# Side-chain swaps in a minibinder against Cys-tRNA(Pro)/Cys-tRNA(Cys) deacylase

The target is a bacterial Cys-tRNA(Pro)/Cys-tRNA(Cys) deacylase.

Target sequence: MAIAKTNAVRLLDRLGAPYELRDYEVDPEDLVAESVARKIGLPPEQVFKTLVARGDKHGVCLAVVPADCELDLKALAKATGDKKIDTVPLKEVEPLTGYIRGGVTAMGCKKAYPVYLEETAELFDLISVSAGVRGVQVLLAPGDYIRAVAARVAAIAKPRTG

Starting minibinder sequence: MVDLSRYPPDPEAADLEPDDPRYRYQELRFDADGRPGTLEIFKRIGGPLYRVRVVDADGRILASLRFERAVAVVALFREFRALR

A model of the two together, with the target as the first chain:
């Protein structure tokens, strides 16, 4: 079955950014980004999940971190200039972004939010992010991703501890 | 303390300059147990090669290392981050 283009993929087409799409079988009981990485045959360090956060001063932003990491909320607050920042409740994700859980991407959101990207992304020739639907990832150069979403690069991920 | 002897040495990486056109240069800063430091990373343009220097707060090169995969560089960096 051909996959209808999402707003994210349409954005990349408009920018002329090269990308690869990879399909995977969706398990509604397991939407974890590390499972996605395994299904598409990439290391979890190369697959990035997009989290929606809200700061007390600057409002909503998107934080993009490796699948096998946690978001460092204190580091994110420092990068955004907020005193306090938390991820939004899951029920708010779709109203804010236009994307459902397991398909959240910074590309083509219904509103333009500030985007913060974990600095290790730039070590890779390609990174993987959601295409904006469950079951499809986009592989693209981190430089093209940064341009597509006007990302700010920062140290915002912390490794999961043991 | 990260055991740098576990990693493949690349002593000639000590002589690289950040503006060498063969490489893309990146720094990843860390604070290991209250001591700041830097990974100086030279990614070969067109190839799967990362030449990495571990640099302490005084600018001293503690190790010069060679990797063929980005995930190996990430793994090293995360060992330093885990020490904070």
């Amino acid at each position: 079955m051909a996959i209808a283009k999402t707003n994210a993929v349409r954005l990349l087409d408009r920018l002329g950014a090269p990308y690869e799409l990879r399909d995977y079988e969706v398990d509604p009981e397991d939407l974890v980004a590390e499972s996605v990485a395994r299904k598409i045959g990439l290391p979890p360090e190369q697959v990035f999940k997009t989290l929606v956060a809200r700061g007390d001063k600057h409002g909503v932003c998107l934080a993009v971190v490796p699948a096998d990491c946690e978001l460092d909320l204190k580091a994110l607050a420092k990068a955004t200039g907020d005193k306090k920042i938390d991820t939004v409740p899951l029920k708010e994700v779709e109203p804010l972004t236009g994307y459902i859980r397991g398909g959240v991407t910074a590309m083509g959101c219904k509103k333009a939010y500030p985007v913060y990207l974990e600095e290790t992304a730039e070590l890779f020739d390609l990174i993987s992010v959601s295409a904006g639907v469950r079951g499809v990832q986009v592989l693209l150069a981190p430089g093209d991703y940064i341009r597509a979403v006007a990302a700010r690069v920062a140290a915002i991920a912390k490794p999961r501890t043991g | 303390m990260v055991d740098l002897s576990r990693y493949p040495p690349d002593p000639e990486a000590a002589d690289l300059e950040p503006d060498d056109p063969r490489y893309r240069y990146q720094e990843l800063r860390f604070d290991a147990d209250g001591r700041p430091g830097t990974l100086e990373i030279f990614k070969r343009i067109g190839g799967p090669l990362y030449r990495v220097r571990v640099v302490d707060a005084d600018g001293r090169i503690l190790a010069s290392l060679r990797f063929e995969r980005a995930v190996a560089v990430v793994a090293l960096f995360r060992e330093f981050r885990a020490l904070r």

Nothing here has been measured: all structures and changes in binding are a model's predictions.

## Trial 1: Arg81→Met

Arg81, on the binder's second helix, forms salt bridges with the target's Glu118 and Glu119 and a hydrogen bond to the backbone of its Ala157. If Arg81→Met is applied, predicted binding drops sharply.

The model can no longer place the binder reliably. Methionine is long and flexible like arginine but lacks its charge and hydrogen-bond donors, which suggests that reach alone is insufficient here. The starting design remains the incumbent, the best so far.

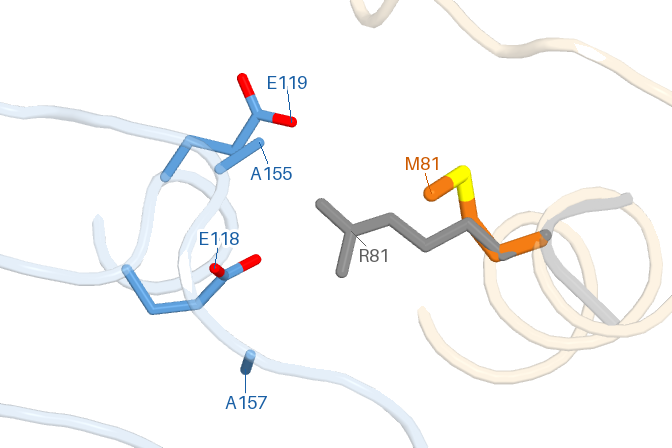
Arg81→Met overlaid on the earlier pose, with the old side chain gray, the new one orange, and target Glu118, Glu119, Ala155 and Ala157 blue. Dashes in these pictures mark polar contacts in a single prediction; the text goes by what most predictions agree on, which may be fewer bonds.

## Trial 2: Asp31→Arg

Asp31 lies on the binder's first strand and makes no lasting contact with the target. The Asp31→Arg variant shows better predicted binding and becomes the incumbent.

Arg31 does not engage the target either, but binder Arg24 gains a salt bridge to target Asp125. A more positive binder may suit this acidic site, although the contacts do not reveal how the swap acts.

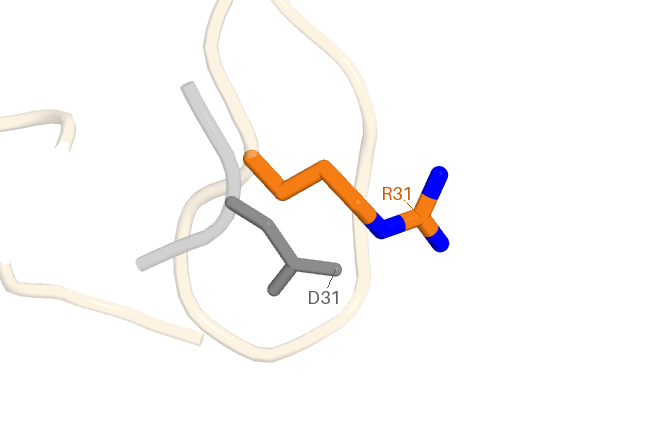
Asp31→Arg, with no target residue near enough to draw.

## Trial 3: Gln26→Phe

In the incumbent, Gln26 on the first strand rests against target Glu122. Once Gln26→Phe is made, the binder is expected to hold the target more tightly, and the swap is kept.

The ring meets both Glu122 and Leu123 of the target, and covering that leucine with a nonpolar face plausibly explains the gain. Binder Val74, Phe77 and Arg81 pick up contacts with target Thr120, Leu123 and Ala155, respectively. Meanwhile, binder Arg24 gives up its salt bridge, and Leu28 loses touch with target Glu119 and Leu123.

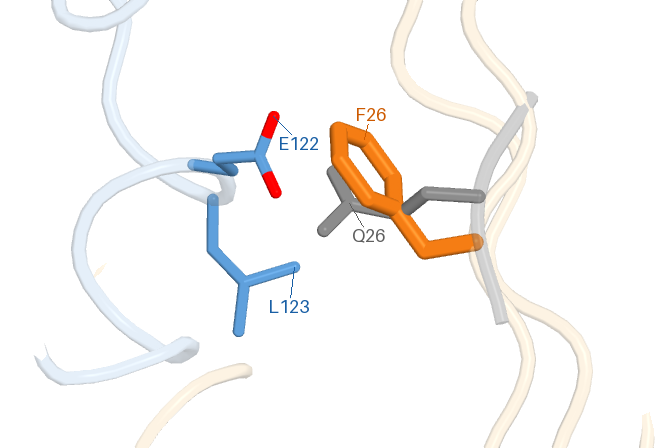
Gln26→Phe beside target Glu122 and Leu123.

## Trial 4: Lys43→His, Phe77→Tyr and Arg81→His

Lys43, on the binder's second strand, pairs with target Asp125. On the second helix, Phe77 lies against target Glu119, Thr120 and Leu123, and Arg81 bridges the glutamates. With histidines at 43 and 81 and tyrosine at 77, the binder is predicted to fall far short of the incumbent.

No dependable pose emerges. Histidine is shorter than lysine or arginine and mostly neutral, so lost salt bridges are a likely cause, but this trial cannot apportion the blame.

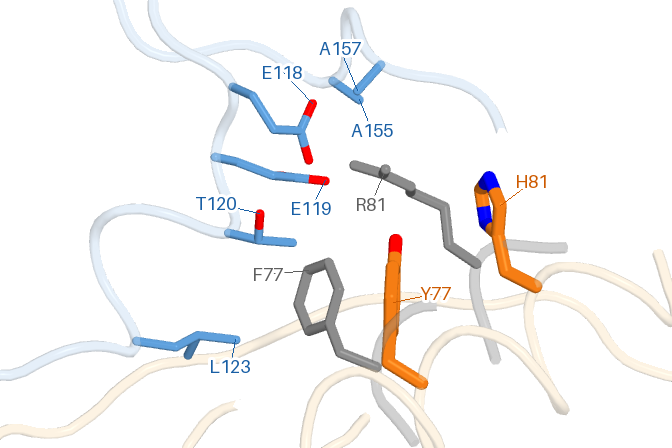
Arg81→His and Phe77→Tyr overlaid on the earlier pose, near target Glu118, Glu119, Thr120 and Leu123.

## Trial 5: Phe77→Asp

The ring of binder Phe77 spans Glu119, Thr120 and Leu123 on a target helix. For Phe77→Asp, the model expects binding to fall steeply.

The variant has no convincing placement on the target. Aspartate removes a broad nonpolar surface and would bring negative charge close to Glu119, and both changes probably hurt.

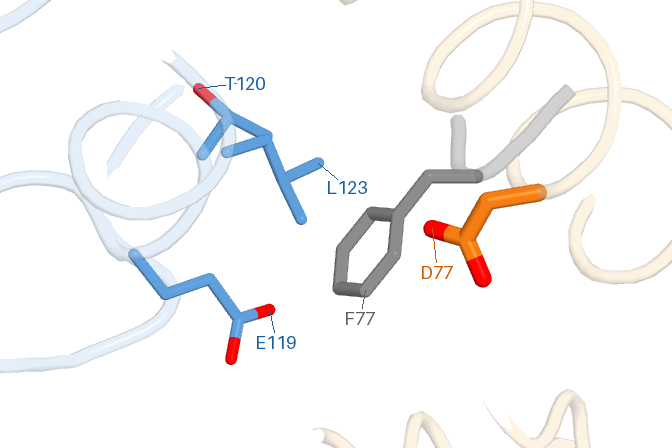
Phe77→Asp overlaid on the earlier pose, with target Glu119, Thr120 and Leu123.

## Trial 6: Pro8→Arg, Tyr50→Phe and Phe77→Tyr

Pro8, in a binder loop, has no stable target partner. Tyr50, on the third strand, hydrogen-bonds to the backbone of target Leu123, and Phe77 covers the target helix. If Pro8→Arg, Tyr50→Phe and Phe77→Tyr are applied together, predicted binding goes up, and all three enter the incumbent.

Tyr77 retains the ring's contacts and adds a hydrogen bond to target Glu119. Phe50, lacking a hydroxyl, only grazes Leu123, while Arg8 finds no partner. The new hydrogen bond is an attractive explanation, but added positive charge or the change at position 50 could also contribute.

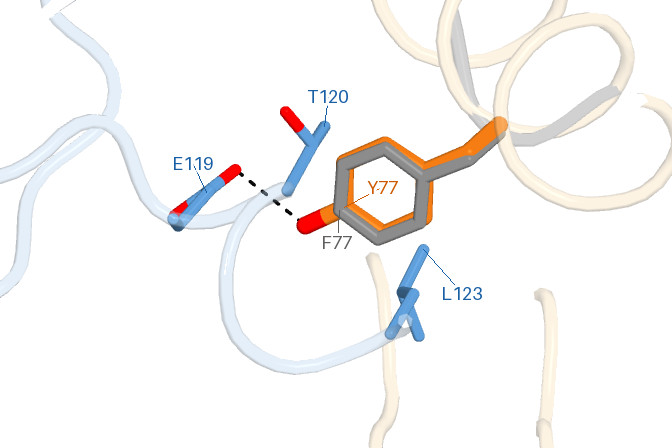
Phe77→Tyr beside target Glu119, Thr120 and Leu123.

## Trial 7: Lys43→Val, Val71→Phe and Arg78→His

Binder Lys43 touches target Leu123 and pairs with Asp125. On the second helix, Val71 nestles against target Pro43, Glu45 and Phe124, and Arg78 forms a salt bridge with target Asp68. The variant carrying Val43, Phe71 and His78 shows much poorer computed binding.

Both salt bridges disappear. Val43 merely brushes Leu123, Phe71 retains only Glu45, and His78 leans on target Pro159. Binder Val74 also loses target Thr120 and Leu123. Binder Arg24 gains bonds to Asp125 and the nearby target backbone, apparently too little to offset the lost charge pairing and disturbed fit.

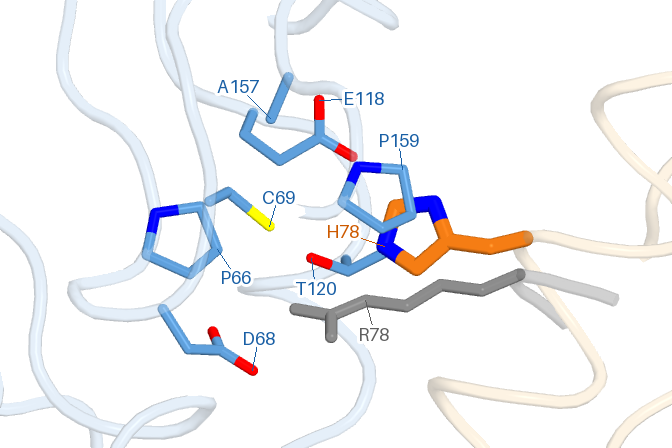
Arg78→His among target residues including Asp68, Glu118, Thr120 and Pro159.

## Trial 8: Thr38→Val

Thr38, on the binder's second strand, has no persistent contact with the target. With Thr38→Val in place, the modelled binder appears roughly to match the incumbent.

Valine is similar in size and likewise stays out of the interface, so the hydroxyl seems to matter little. The swap is not kept.

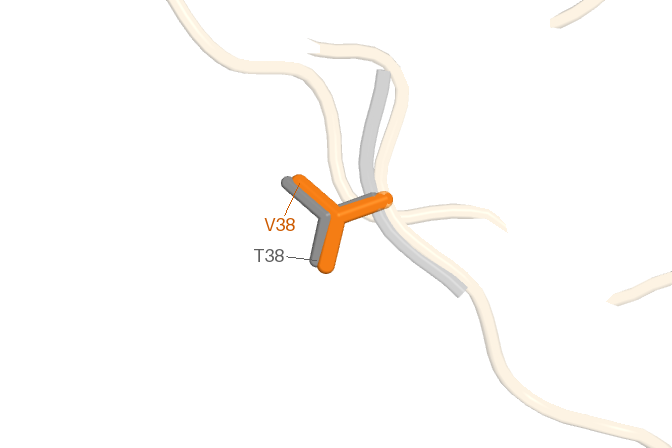
Thr38→Val, with no target residue close enough to show.

## Trial 9: Val71→Lys

Binder Val71 fits against the target patch formed by Pro43, Glu45 and Phe124. For Val71→Lys, the model expects binding to fall.

Lysine makes only glancing contact with Glu45, despite their opposite charges. Binder Ile41 and Lys43 come away from target Leu123, and Arg81 loses its hydrogen bond to target Ala157. The proline and phenylalanine of this patch probably favor a compact nonpolar partner.

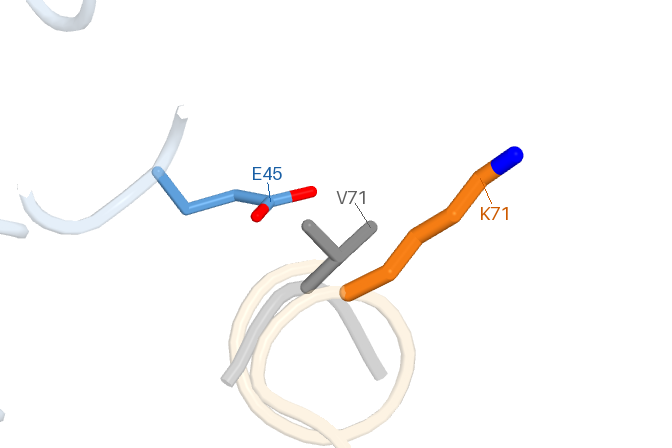
Val71→Lys near target Glu45, with the earlier binder overlaid on the variant's pose.

## Trial 10: Phe30→Tyr

Phe30 sits on the binder's first strand without steadily touching the target. If Phe30→Tyr is applied, predicted binding stays about flat.

The added hydroxyl finds no target partner, which is consistent with the lack of effect. The incumbent keeps Phe30.

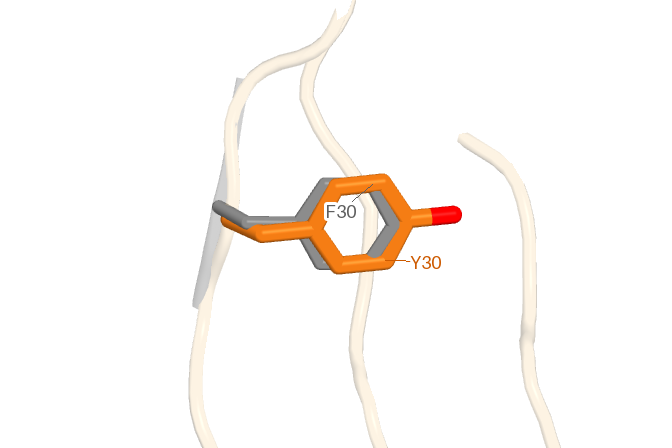
Phe30→Tyr, with no target residue within drawing range.

## Trial 11: Phe26→Tyr, Lys43→Arg and Arg81→Gln

Binder Phe26 covers target Glu122 and Leu123, Lys43 reaches Leu123 and Asp125, and Arg81 engages Glu118, Glu119, Ala155 and Ala157. The variant with Tyr26, Arg43 and Gln81 shows far weaker predicted binding.

The binder shifts on the target. Tyr26 and Gln81 make no lasting contacts, and Arg43 only skims Glu122. Binder Val71 leaves target Pro43 and Phe124, and Tyr77 loses its hydrogen bond. Removing the charge at position 81 is a plausible cause, though the two conservative swaps cannot be cleared.

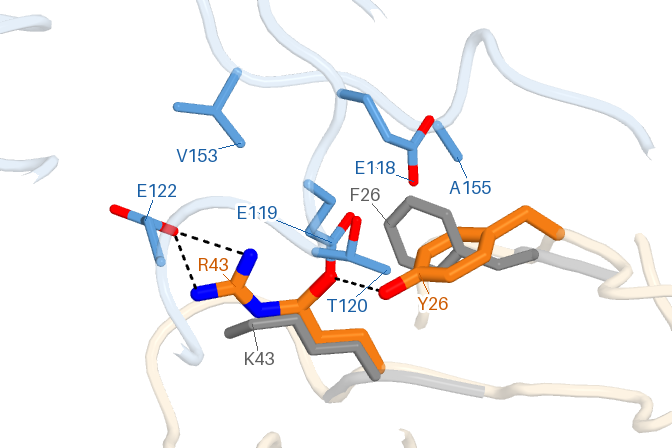
Lys43→Arg and Phe26→Tyr near target Glu118, Glu119, Thr120 and Glu122, with the earlier binder overlaid on the variant's pose.

## Trial 12: Arg81→Tyr

Besides bridging the target's glutamates, binder Arg81 lies against Ala155 and bonds to the Ala157 backbone. Once Arg81→Tyr is made, the binder is expected to hold the target much more loosely.

The model settles on no trustworthy arrangement. Tyrosine offers bulk and a hydrogen-bond donor, but these seem a poor substitute for positive charge beside adjacent carboxylates.

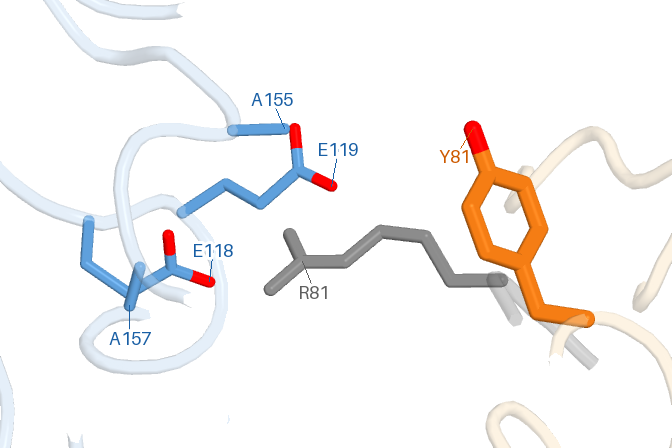
Arg81→Tyr overlaid on the earlier pose, with target Glu118, Glu119, Ala155 and Ala157.

## Trial 13: Lys43→Pro

Binder Lys43 runs past target Leu123 to pair with Asp125. With Lys43→Pro in place, the modelled binder appears to underperform the incumbent.

Proline makes neither contact and, lacking a backbone NH, may also disturb the strand. Binder Arg24 takes over the salt bridge to Asp125 and bonds to the backbone of target Glu122, which may cushion the loss.

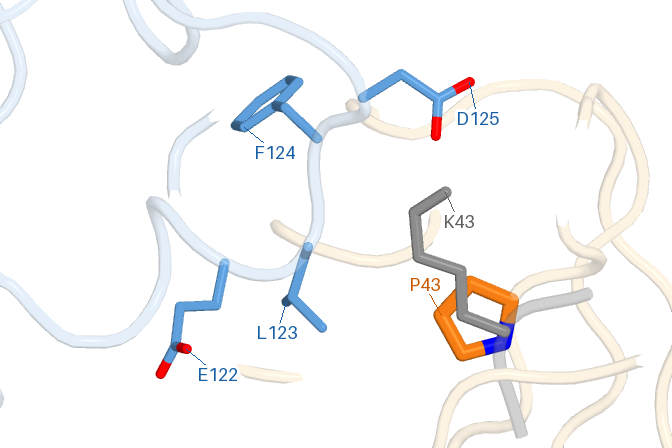
Lys43→Pro beside target Glu122, Leu123, Phe124 and Asp125.

## Trial 14: Arg81→Gln

This trial isolates one swap from trial 11, replacing the binder arginine that pairs with target Glu118 and Glu119. For Arg81→Gln, the model expects binding to fall a long way.

The binder's placement becomes uncertain. Glutamine can donate hydrogen bonds but is shorter and neutral. Taken with methionine and tyrosine, it points to arginine's charged tip as the feature that matters.

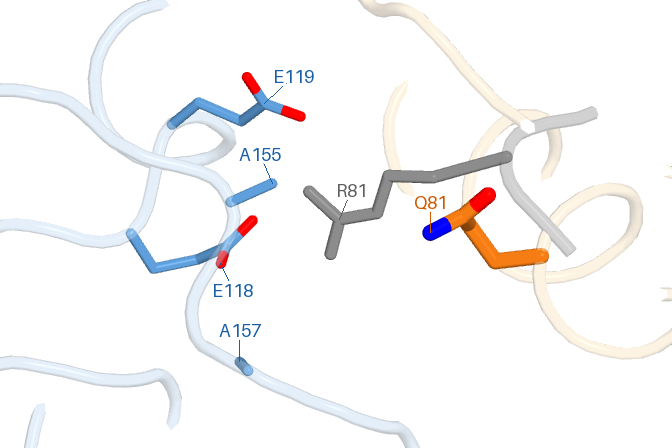
Arg81→Gln with target Glu118, Glu119, Ala155 and Ala157.

## Trial 15: Phe26→Tyr, Arg78→Glu and Arg81→His

Binder Phe26 rests on target Glu122 and Leu123, while Arg78 pairs with Asp68 and Arg81 with Glu118 and Glu119. If Phe26→Tyr, Arg78→Glu and Arg81→His are applied, predicted binding drops sharply.

The binder docks differently, with Tyr26 against target Glu45, Thr120, Leu123 and Phe124, and with Glu78 and His81 disengaged. The acidic surface probably no longer attracts the second helix. The wider contacts of Tyr26 belong to another pose and are no evidence that tyrosine helps.

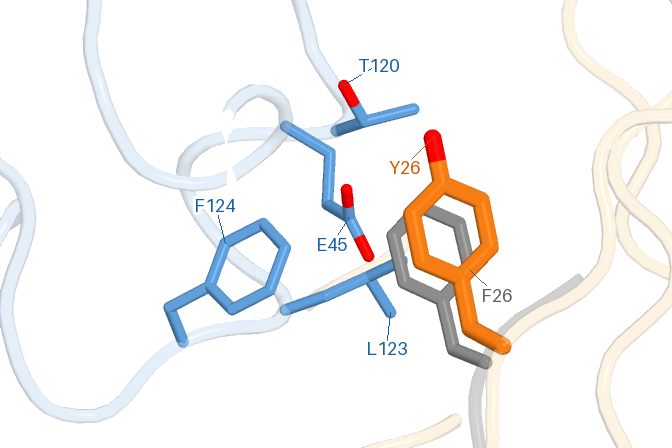
Phe26→Tyr near target Glu45, Thr120, Leu123 and Phe124, with the earlier binder overlaid on the variant's pose.

## Trial 16: Tyr77→Leu

Binder Tyr77 lies across target Glu119, Thr120 and Leu123 and hydrogen-bonds to the glutamate. The Tyr77→Leu variant shows poorer computed binding.

Leucine scarcely reaches Thr120. Binder Leu28 and Ala70 gain contacts on the target helix, but Lys43 and Val74 lose Leu123, and Val74 also loses target Glu45. Nonpolar character alone seems insufficient without the ring's breadth and perhaps its hydroxyl.

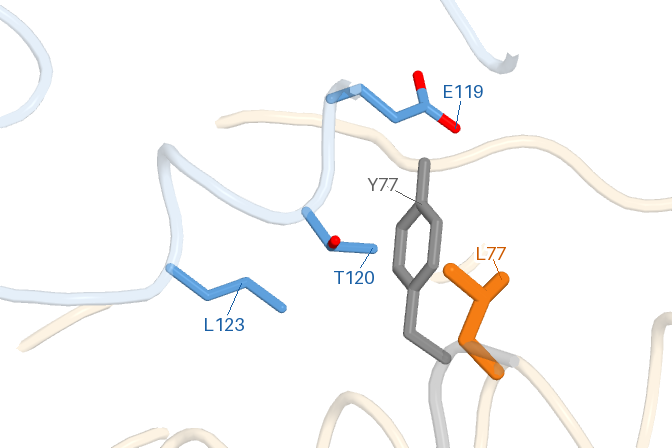
Tyr77→Leu beside target Glu119, Thr120 and Leu123.

## Trial 17: Val73→Asp

Val73, on the binder's second helix, makes only faint contact with target Leu123. Once Val73→Asp is made, the binder is predicted to bind far more loosely.

Aspartate touches Leu123 just as lightly, while binder Lys43 loses that leucine and Val71 loses target Phe124. These changes hardly explain so large an effect. A carboxylate may be costly beside a nonpolar patch on an acidic surface, or it may unsettle the binder's helix.

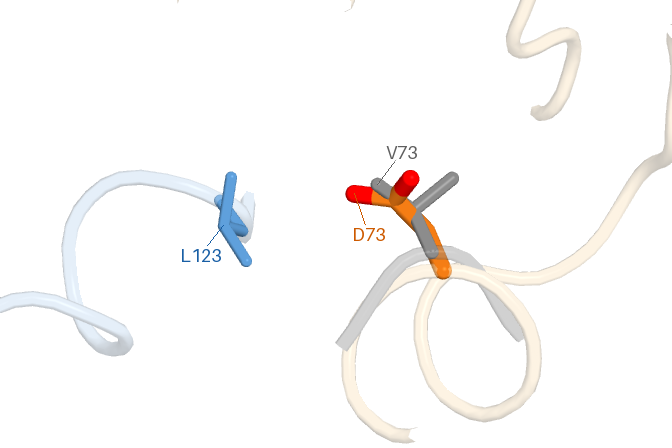
Val73→Asp beside target Leu123.

## The final design and what the target asks of a binder

The best design overall comes from trial 6 and carries Pro8→Arg, Gln26→Phe, Asp31→Arg, Tyr50→Phe and Phe77→Tyr. It is predicted to bind far better than the starting design, with a confidently modelled interface.

Final sequence: MVDLSRYRPDPEAADLEPDDPRYRYFELRFRADGRPGTLEIFKRIGGPLFRVRVVDADGRILASLRFERAVAVVALYREFRALR

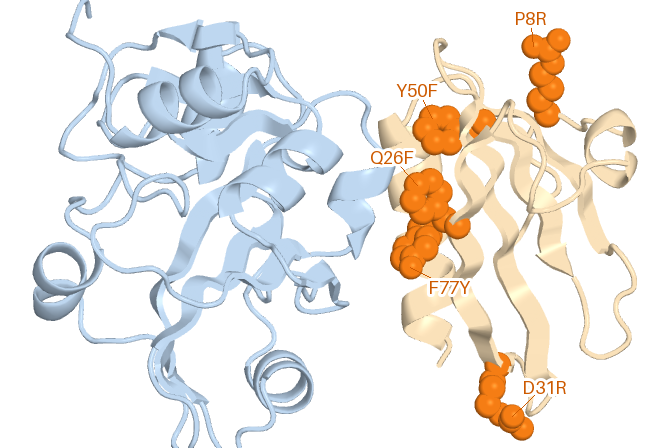
The final complex, with the target pale blue, the binder pale orange, and side chains that differ from the start as orange spheres.

The predictions favor nonpolar cover for target Leu123 and Phe124, supplied by binder Phe26, Ile41, Ala70, Val71, Val74 and Tyr77. Phenylalanine is preferred to glutamine at 26. Position 77 does best with an aromatic ring, and tyrosine there can also bond to target Glu119. Compact nonpolar side chains suit 71 and 73.

Around this center, the predictions favor long, positive side chains facing the target's acids: Lys43 for Asp125, Arg78 for Asp68, and Arg81 for Glu118 and Glu119. The case is strongest for Arg81 and least direct for Arg78, which is never swapped alone. Extra positive charge outside the interface, as at 31, may also help. The changes to avoid, by these predictions, are a neutral residue at 81, aspartate at 73 or 77, leucine at 77, lysine at 71 and proline at binder position 43.